The target was a TIR domain-containing protein from Gammaproteobacteria.

Target sequence: MKVFLSYTIRDGLINKNLLQLLDGEISRECDIYIDLLHNRSATPQDEVIKQLVSSDMLIQITTPSIDDSGWASLEANLAAEQKIKTCFVEYFHSNPNQLIIDLVQIIKSSNATRQNALICSSA

Starting minibinder sequence: SLSEKEKEMIREMQKMLAKMVLKFWGRKTELEAKEKKSKKDKEEIKMNGEMKDMAIEMFPMLNYILRNN

In silico complex, binder last:
Amino acid sequence: MKVFLSYTIRDGLINKNLLQLLDGEISRECDIYIDLLHNRSATPQDEVIKQLVSSDMLIQITTPSIDDSGWASLEANLAAEQKIKTCFVEYFHSNPNQLIIDLVQIIKSSNATRQNALICSSA
Amino acid sequence: SLSEKEKEMIREMQKMLAKMVLKFWGRKTELEAKEKKSKKDKEEIKMNGEMKDMAIEMFPMLNYILRNN
């Protein structure tokens, strides 16, 4: 399962160190894409779109400034257009352990749902 | 200040812009995958790239309107 992580660094709650921690903890559960860590393209905006449209799920981390992010809004709208499952996780004050727990729970729940729906009832 | 109906219209514009981003990005990507590209192919790649960029740039503007009205 491939997960696209949508976030903003504008409010200072999410930074590279936190994203590296999330990457380390969550990569055992899914193939996670974190743009700040994983985008090495010469055309970074095209890479974001490519990674999003190839994802099974988008998870957006809701921080106080998320609504100010045009990129987060674009990513959510692209996911909706592509019919990619979208989930939201709140992060209003620094509690990295709870964020990890919430993310892991969402990813594990989505994996279980996909396994239960593996029947191709092409009826 | 915007009514809820006017805000809904702006959100519908965002949905339409997302469709446009995918359309222009898709056409650009399709042409870029060609082994040999004509002058017209290269011009079309550039045009679709510019249209994609313009559509992306409208998202911050629409977000600002929704946040401040």

However plausible, the structures and binding effects below were computed, not measured.

## Mutant 1: Q14A+K15Y

In the binder's first helix, Q14 hydrogen-bonded to target S73, and K15 grazed target N77. With Q14A+K15Y, predicted affinity fell sharply relative to the starting design, which remained the incumbent. A14 only brushed target N77, Y15 lay against target A80 and E81, and the binder shifted, separating its L22 from target E81 and Q82. That displacement may have been costly, but neither substitution could be singled out.

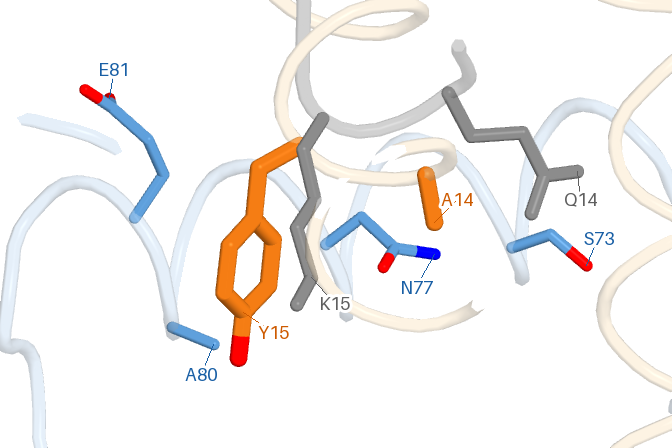
Q14A+K15Y with target S73, N77, A80 and E81, showing old side chains in gray, new ones in orange and target residues in blue. These views use one predicted model apiece and draw its polar contacts as dashes; the description keeps to bonds found in a majority of the models.

## Mutant 2: V21P

Binder V21, in the first helix, rested against target L78. Modelled with the target, V21P appeared to be a far weaker binder. No reliable binding arrangement emerged, possibly because proline, which lacks a backbone amide hydrogen, disrupted this helix.

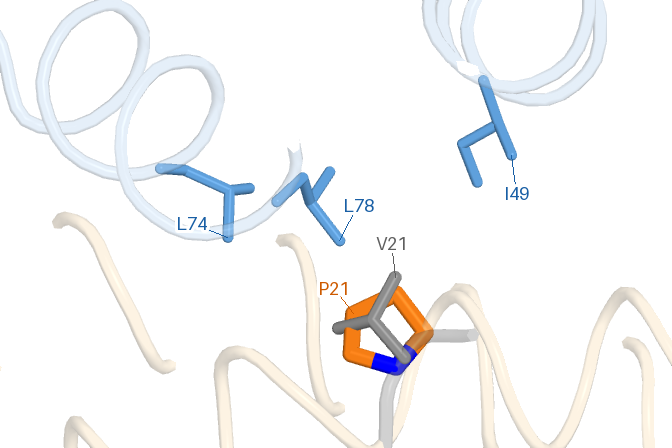
V21P with target I49, L74 and L78.

## Mutant 3: F59Y

Binder F59, in the second helix, contacted target G70, S73, L74 and N77. All told, F59Y was predicted to bind more strongly, and it became the incumbent. Y59 kept the packing against G70, S73 and L74, and hydrogen-bonded to the S73 and N77 side chains and the S73 and L74 backbone. A ring with a polar group seemed to suit this partly polar patch, even though binder Q14 lost its bond to S73.

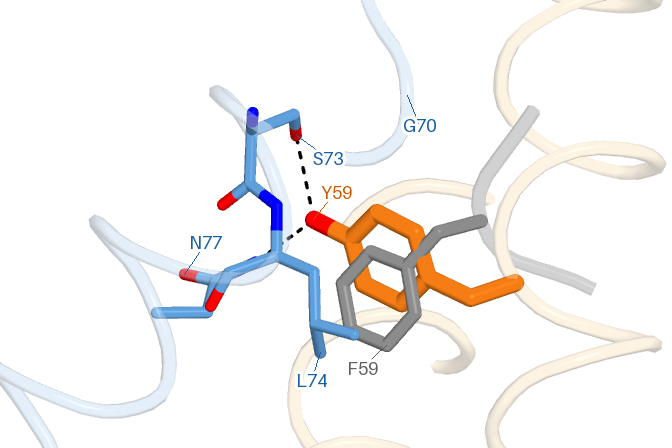
F59Y with target G70, S73, L74 and N77.

## Mutant 4: V21T+D53T

Binder V21 now touched target I49 and L78, while binder D53, in the second helix, skimmed target Q45. The predicted effect of V21T+D53T, judged against the incumbent, was a reduction in binding. T21 retained only L78, T53 still skimmed Q45, and binder Y59 lost its bond to the target L74 backbone. A hydroxyl may have been unwelcome beside hydrophobic residues, though V21T was not tested alone.

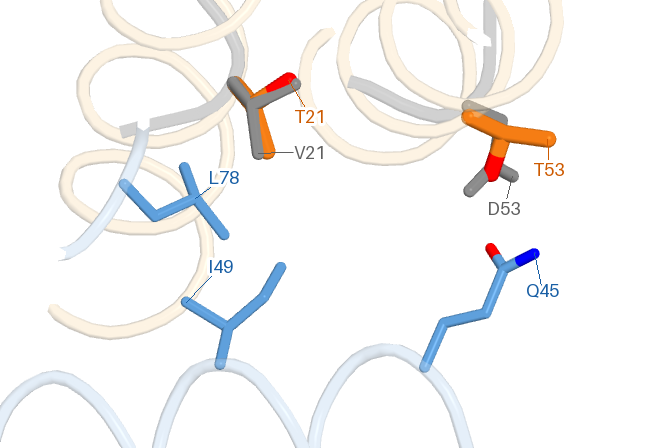
V21T+D53T with target Q45, I49 and L78.

## Mutant 5: F24L

Binder F24, in the first helix, made no lasting contact with the target. Introduced into the incumbent, F24L was a setback for predicted binding. L24 made none either, so direct contacts did not explain the result. Binder Y59 lost its bond to the target L74 backbone, suggesting an indirect effect.

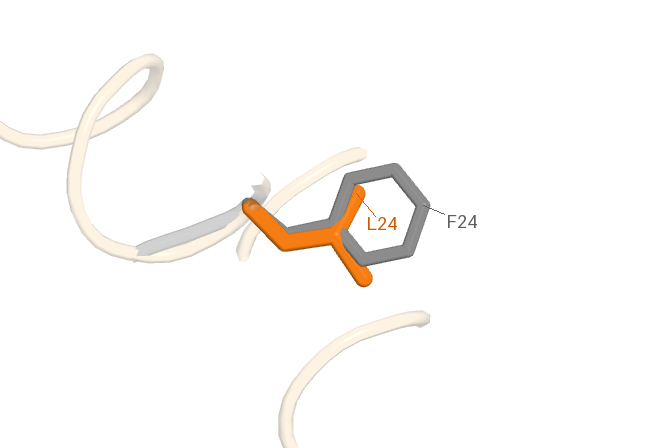
F24L, with no target residue near enough to draw.

## Mutant 6: N63H

Binder N63, in the second helix, hydrogen-bonded to the backbone of target D67 and touched target G70. With N63H, predicted affinity roughly matched that of the incumbent, which was retained. H63 kept the bond and lay against target S69, G70 and S73, while binder Y59 lost contact with G70. Histidine apparently filled the same role as asparagine.

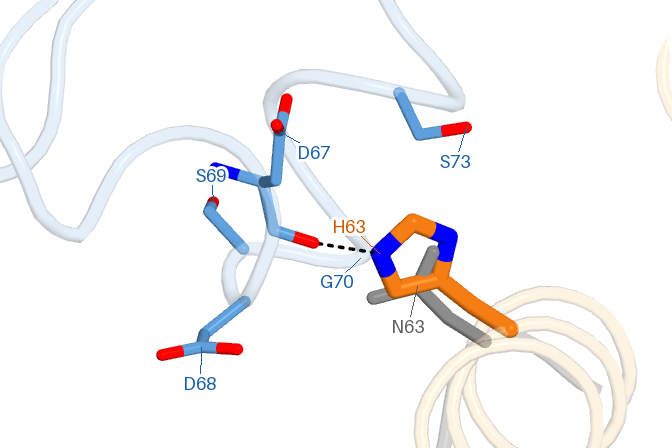
N63H with target D67, D68, S69, G70 and S73.

## Mutant 7: R67M

Near the binder's C-terminus, R67 touched target D67 and D68, forming a salt bridge with the latter. Modelled in the complex, R67M seemed little different as a binder and was not kept. M67 touched only target D67. The salt bridge probably contributed little, as is common when water competes for the charges.

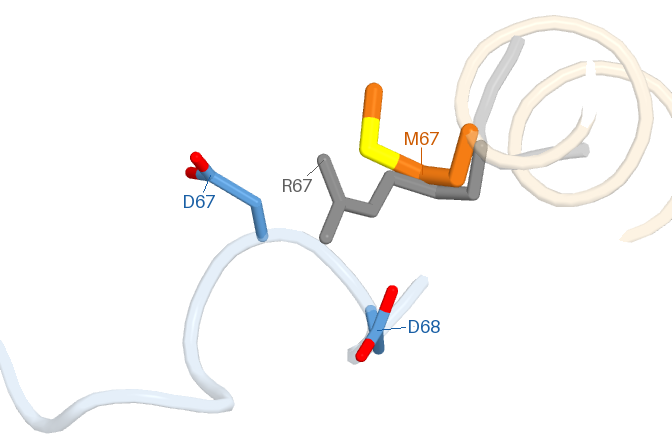
R67M with target D67 and D68.

## Mutant 8: L22F+Y59I

Binder L22, in the first helix, sat against target L78, E81 and Q82, and Y59 hydrogen-bonded to target S73, L74 and N77. Overall, L22F+Y59I was predicted to bind far more weakly. F22 additionally reached target I49 and V53, while I59 touched L74 and N77 without hydrogen bonds. Losing the polar ring at 59 was a plausible cause, but crowding by F22 could not be excluded.

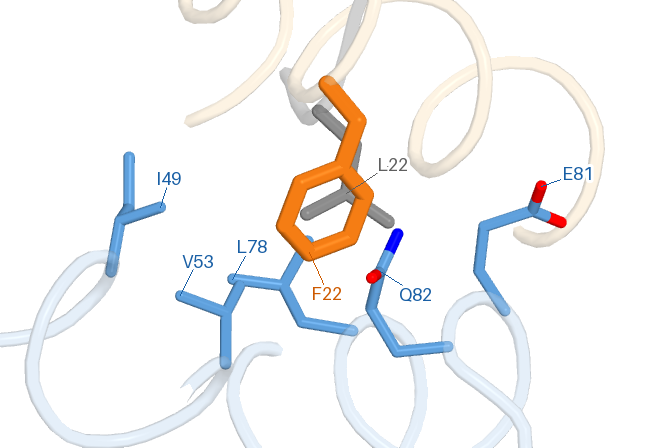
L22F with target I49, V53, L78, E81 and Q82.

## Mutant 9: Y59D+R67Y

Binder Y59 spanned target G70, S73, L74 and N77, and binder R67 paired with target D68. The computed effect of Y59D+R67Y was a large reduction in binding. D59 touched only target L74, and Y67 only target D67. Since R67M had shed the salt bridge harmlessly, the likelier cause was the short, charged aspartate, which reproduced none of tyrosine's hydrogen bonds.

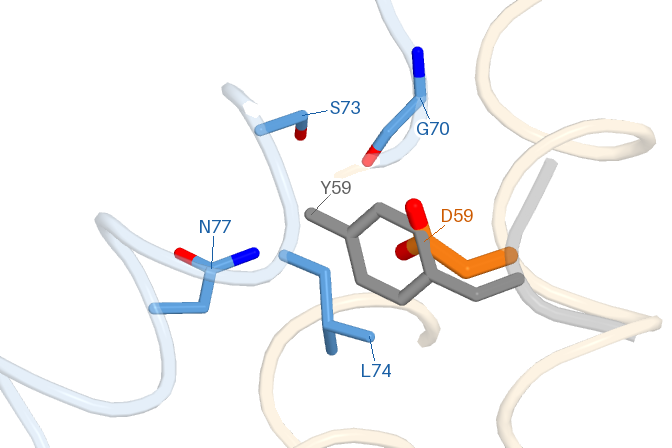
Y59D with target G70, S73, L74 and N77.

## Mutant 10: Y59L

Binder Y59, with its bonds to target S73, L74 and N77, was next replaced alone. In this binder, Y59L was a major setback for predicted binding. L59 contacted only L74, and binder N63 moved its backbone bond from target D67 to S69. Hydrophobicity alone appeared insufficient here, without a ring's reach or a polar group.

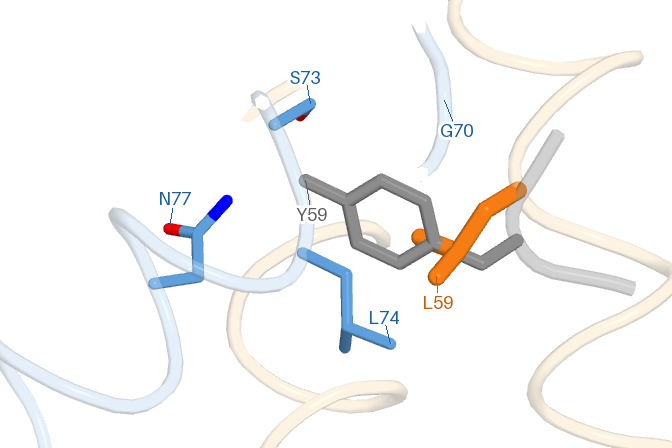
Y59L with target G70, S73, L74 and N77.

## Mutant 11: Q14N+W25N

In the binder's first helix, Q14 now only brushed target S73 and N77, whereas W25 covered target D46, I49, K50 and V53. With Q14N+W25N, predicted affinity dropped far below the incumbent's. N14 grazed N77, and N25 kept only I49. Loss of the broad indole surface probably mattered most, although the substitutions were not separated.

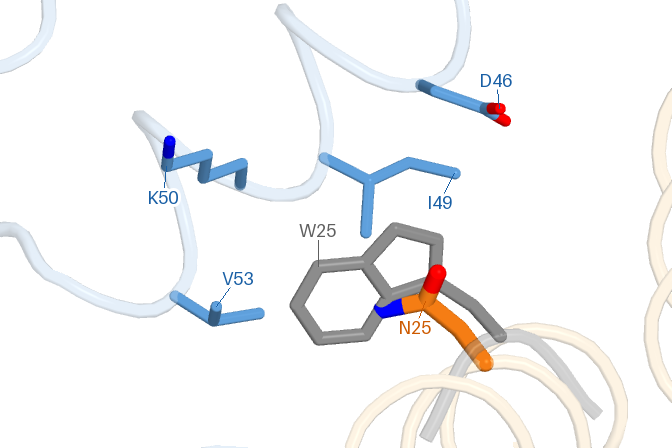
W25N with target D46, I49, K50 and V53.

## Mutant 12: N63E

Binder N63 bonded to the target D67 backbone and touched target G70. In the modelled complex, N63E looked like a weaker binder. E63 kept the G70 contact but lost the bond. Glutamate cannot donate a hydrogen bond to a backbone carbonyl, and target D67 and D68 may also have repelled its charge.

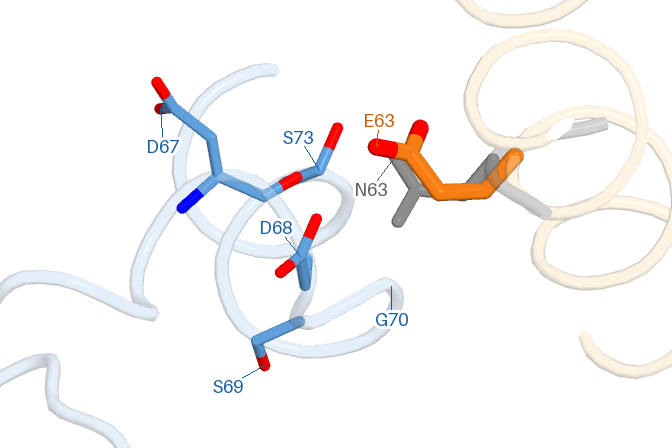
N63E with target D67, D68, S69, G70 and S73.

## Mutant 13: L22T

Binder L22 nestled against target L78, E81 and Q82. All told, L22T was expected to bind much more weakly. T22 reached only Q82, and binder Y59 lost its bond to the target L74 backbone. Threonine was probably too short and polar to cover target L78.

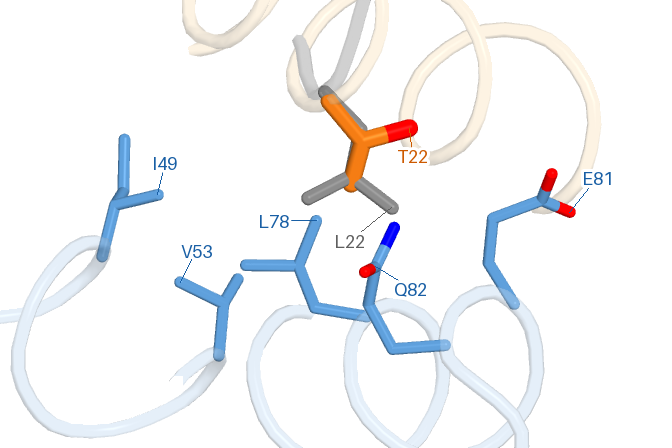
L22T with target I49, V53, L78, E81 and Q82.

## Mutant 14: V21F+L22R

Binder V21 touched target I49 and L78, and its neighbour L22 touched target L78, E81 and Q82. Judged against the incumbent, the effect of V21F+L22R was a steep reduction in predicted binding. The mutant could not be placed reliably on the target, so its contacts were unknown. Extra bulk, a charge near hydrophobic residues, or both may have spoiled the fit.

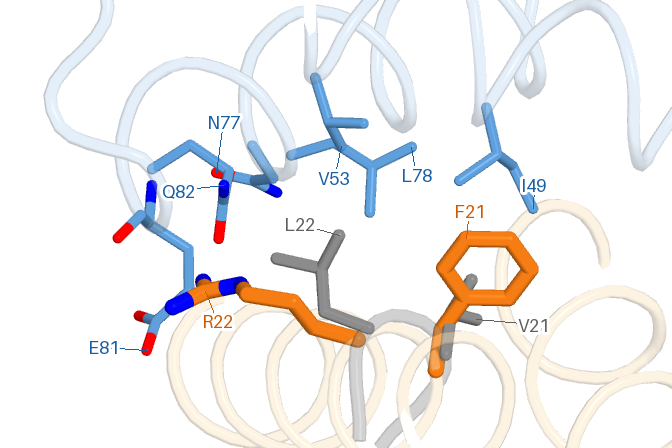
V21F+L22R laid onto the earlier design's pose, with target I49, V53, N77, L78, E81 and Q82.

## Mutant 15: K19H+I56L

K19, in the binder's first helix, touched target E81, and I56, in its second, touched target W71. Introduced together, K19H+I56L was about neutral for predicted binding and was not kept. H19 added a hydrogen bond to E81, while L56 exchanged W71 for target Q45. Either both substitutions were tolerated or their effects cancelled.

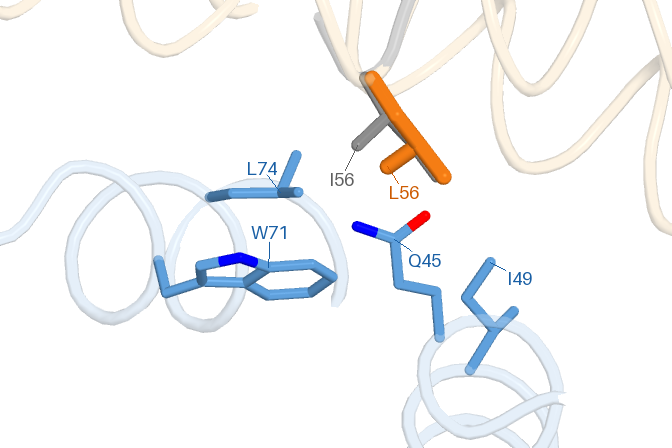
I56L with target Q45, I49, W71 and L74.

## Mutant 16: P60M+N63H

In the binder's second helix, P60 had no persistent target contact, while N63 engaged target G70 and the D67 backbone. With P60M+N63H, predicted affinity increased, and this mutant became the incumbent. M60 settled against target G70, W71 and L74, while H63 kept asparagine's contacts and added target S69. Because N63H alone had been neutral, the gain probably depended on methionine, whose flexible side chain covered a hydrophobic patch. Removing proline may also have steadied the helix.

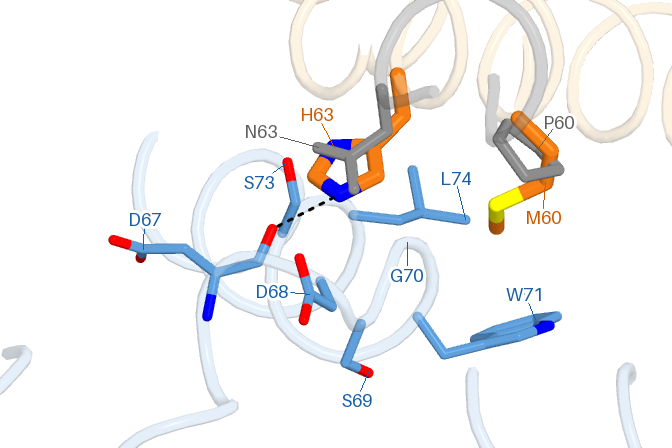
P60M+N63H with target D67, S69, G70, W71 and L74 among the residues drawn.

## Mutant 17: Y59H+H63N

Binder Y59 bonded to target S73, L74 and N77, and H63 engaged target D67, S69 and G70. Modelled with the target, Y59H+H63N seemed to bind about as well as the incumbent, which stayed in place. H59 lay against S73 and L74 and bonded to N77, while N63 kept the D67 backbone bond. Histidine, another polar ring, apparently preserved much of tyrosine's role.

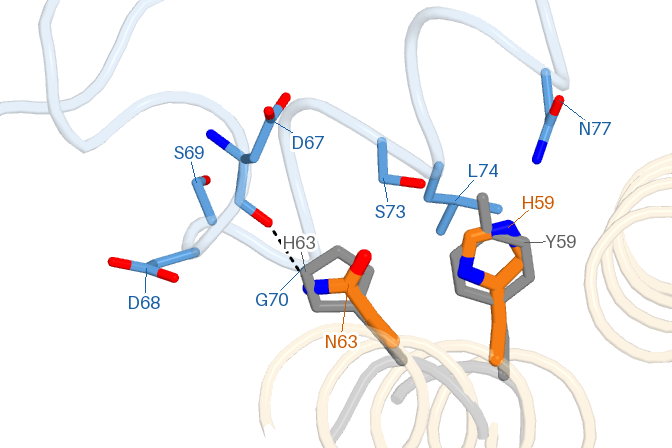
Y59H+H63N with target D67, D68, S69, G70, S73, L74 and N77.

## The final design and the target's preferences

The best design was mutant 16, carrying F59Y+P60M+N63H, and it was predicted to bind far better than the start, with a confidently modelled interface.

Final sequence: SLSEKEKEMIREMQKMLAKMVLKFWGRKTELEAKEKKSKKDKEEIKMNGEMKDMAIEMYMMLHYILRNN

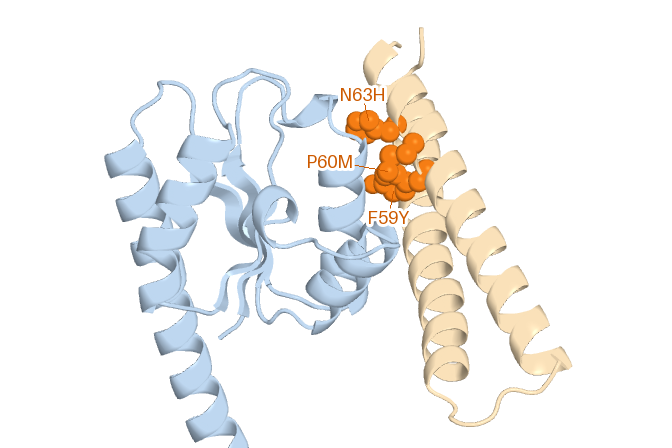
The final complex, with the target in pale blue, the binder in pale orange and side chains that differ from the start as orange spheres.

On the binder's first helix, the predictions favored hydrophobic side chains: a compact valine at 21 and leucine at 22 against target L78, and tryptophan at 25 across target D46, I49, K50 and V53. Binder K28 and K52 formed salt bridges with target D46, but were never varied.

On the second helix, they favored a ring at 59 that could hydrogen-bond to target N77, namely tyrosine or perhaps histidine. They also favored methionine at 60 against target W71 and L74, and a donor such as histidine or asparagine at 63 for the target D67 backbone. The salt bridge from binder R67 appeared dispensable.

The predictions argued against proline at binder position 21, threonine at 22, aliphatic or acidic residues at 59, glutamate at 63, and leucine in place of F24, despite its lack of steady target contact. Paired substitutions suggested, less firmly, also avoiding polarity or bulk at 21, charge at 22 and a small polar residue at 25.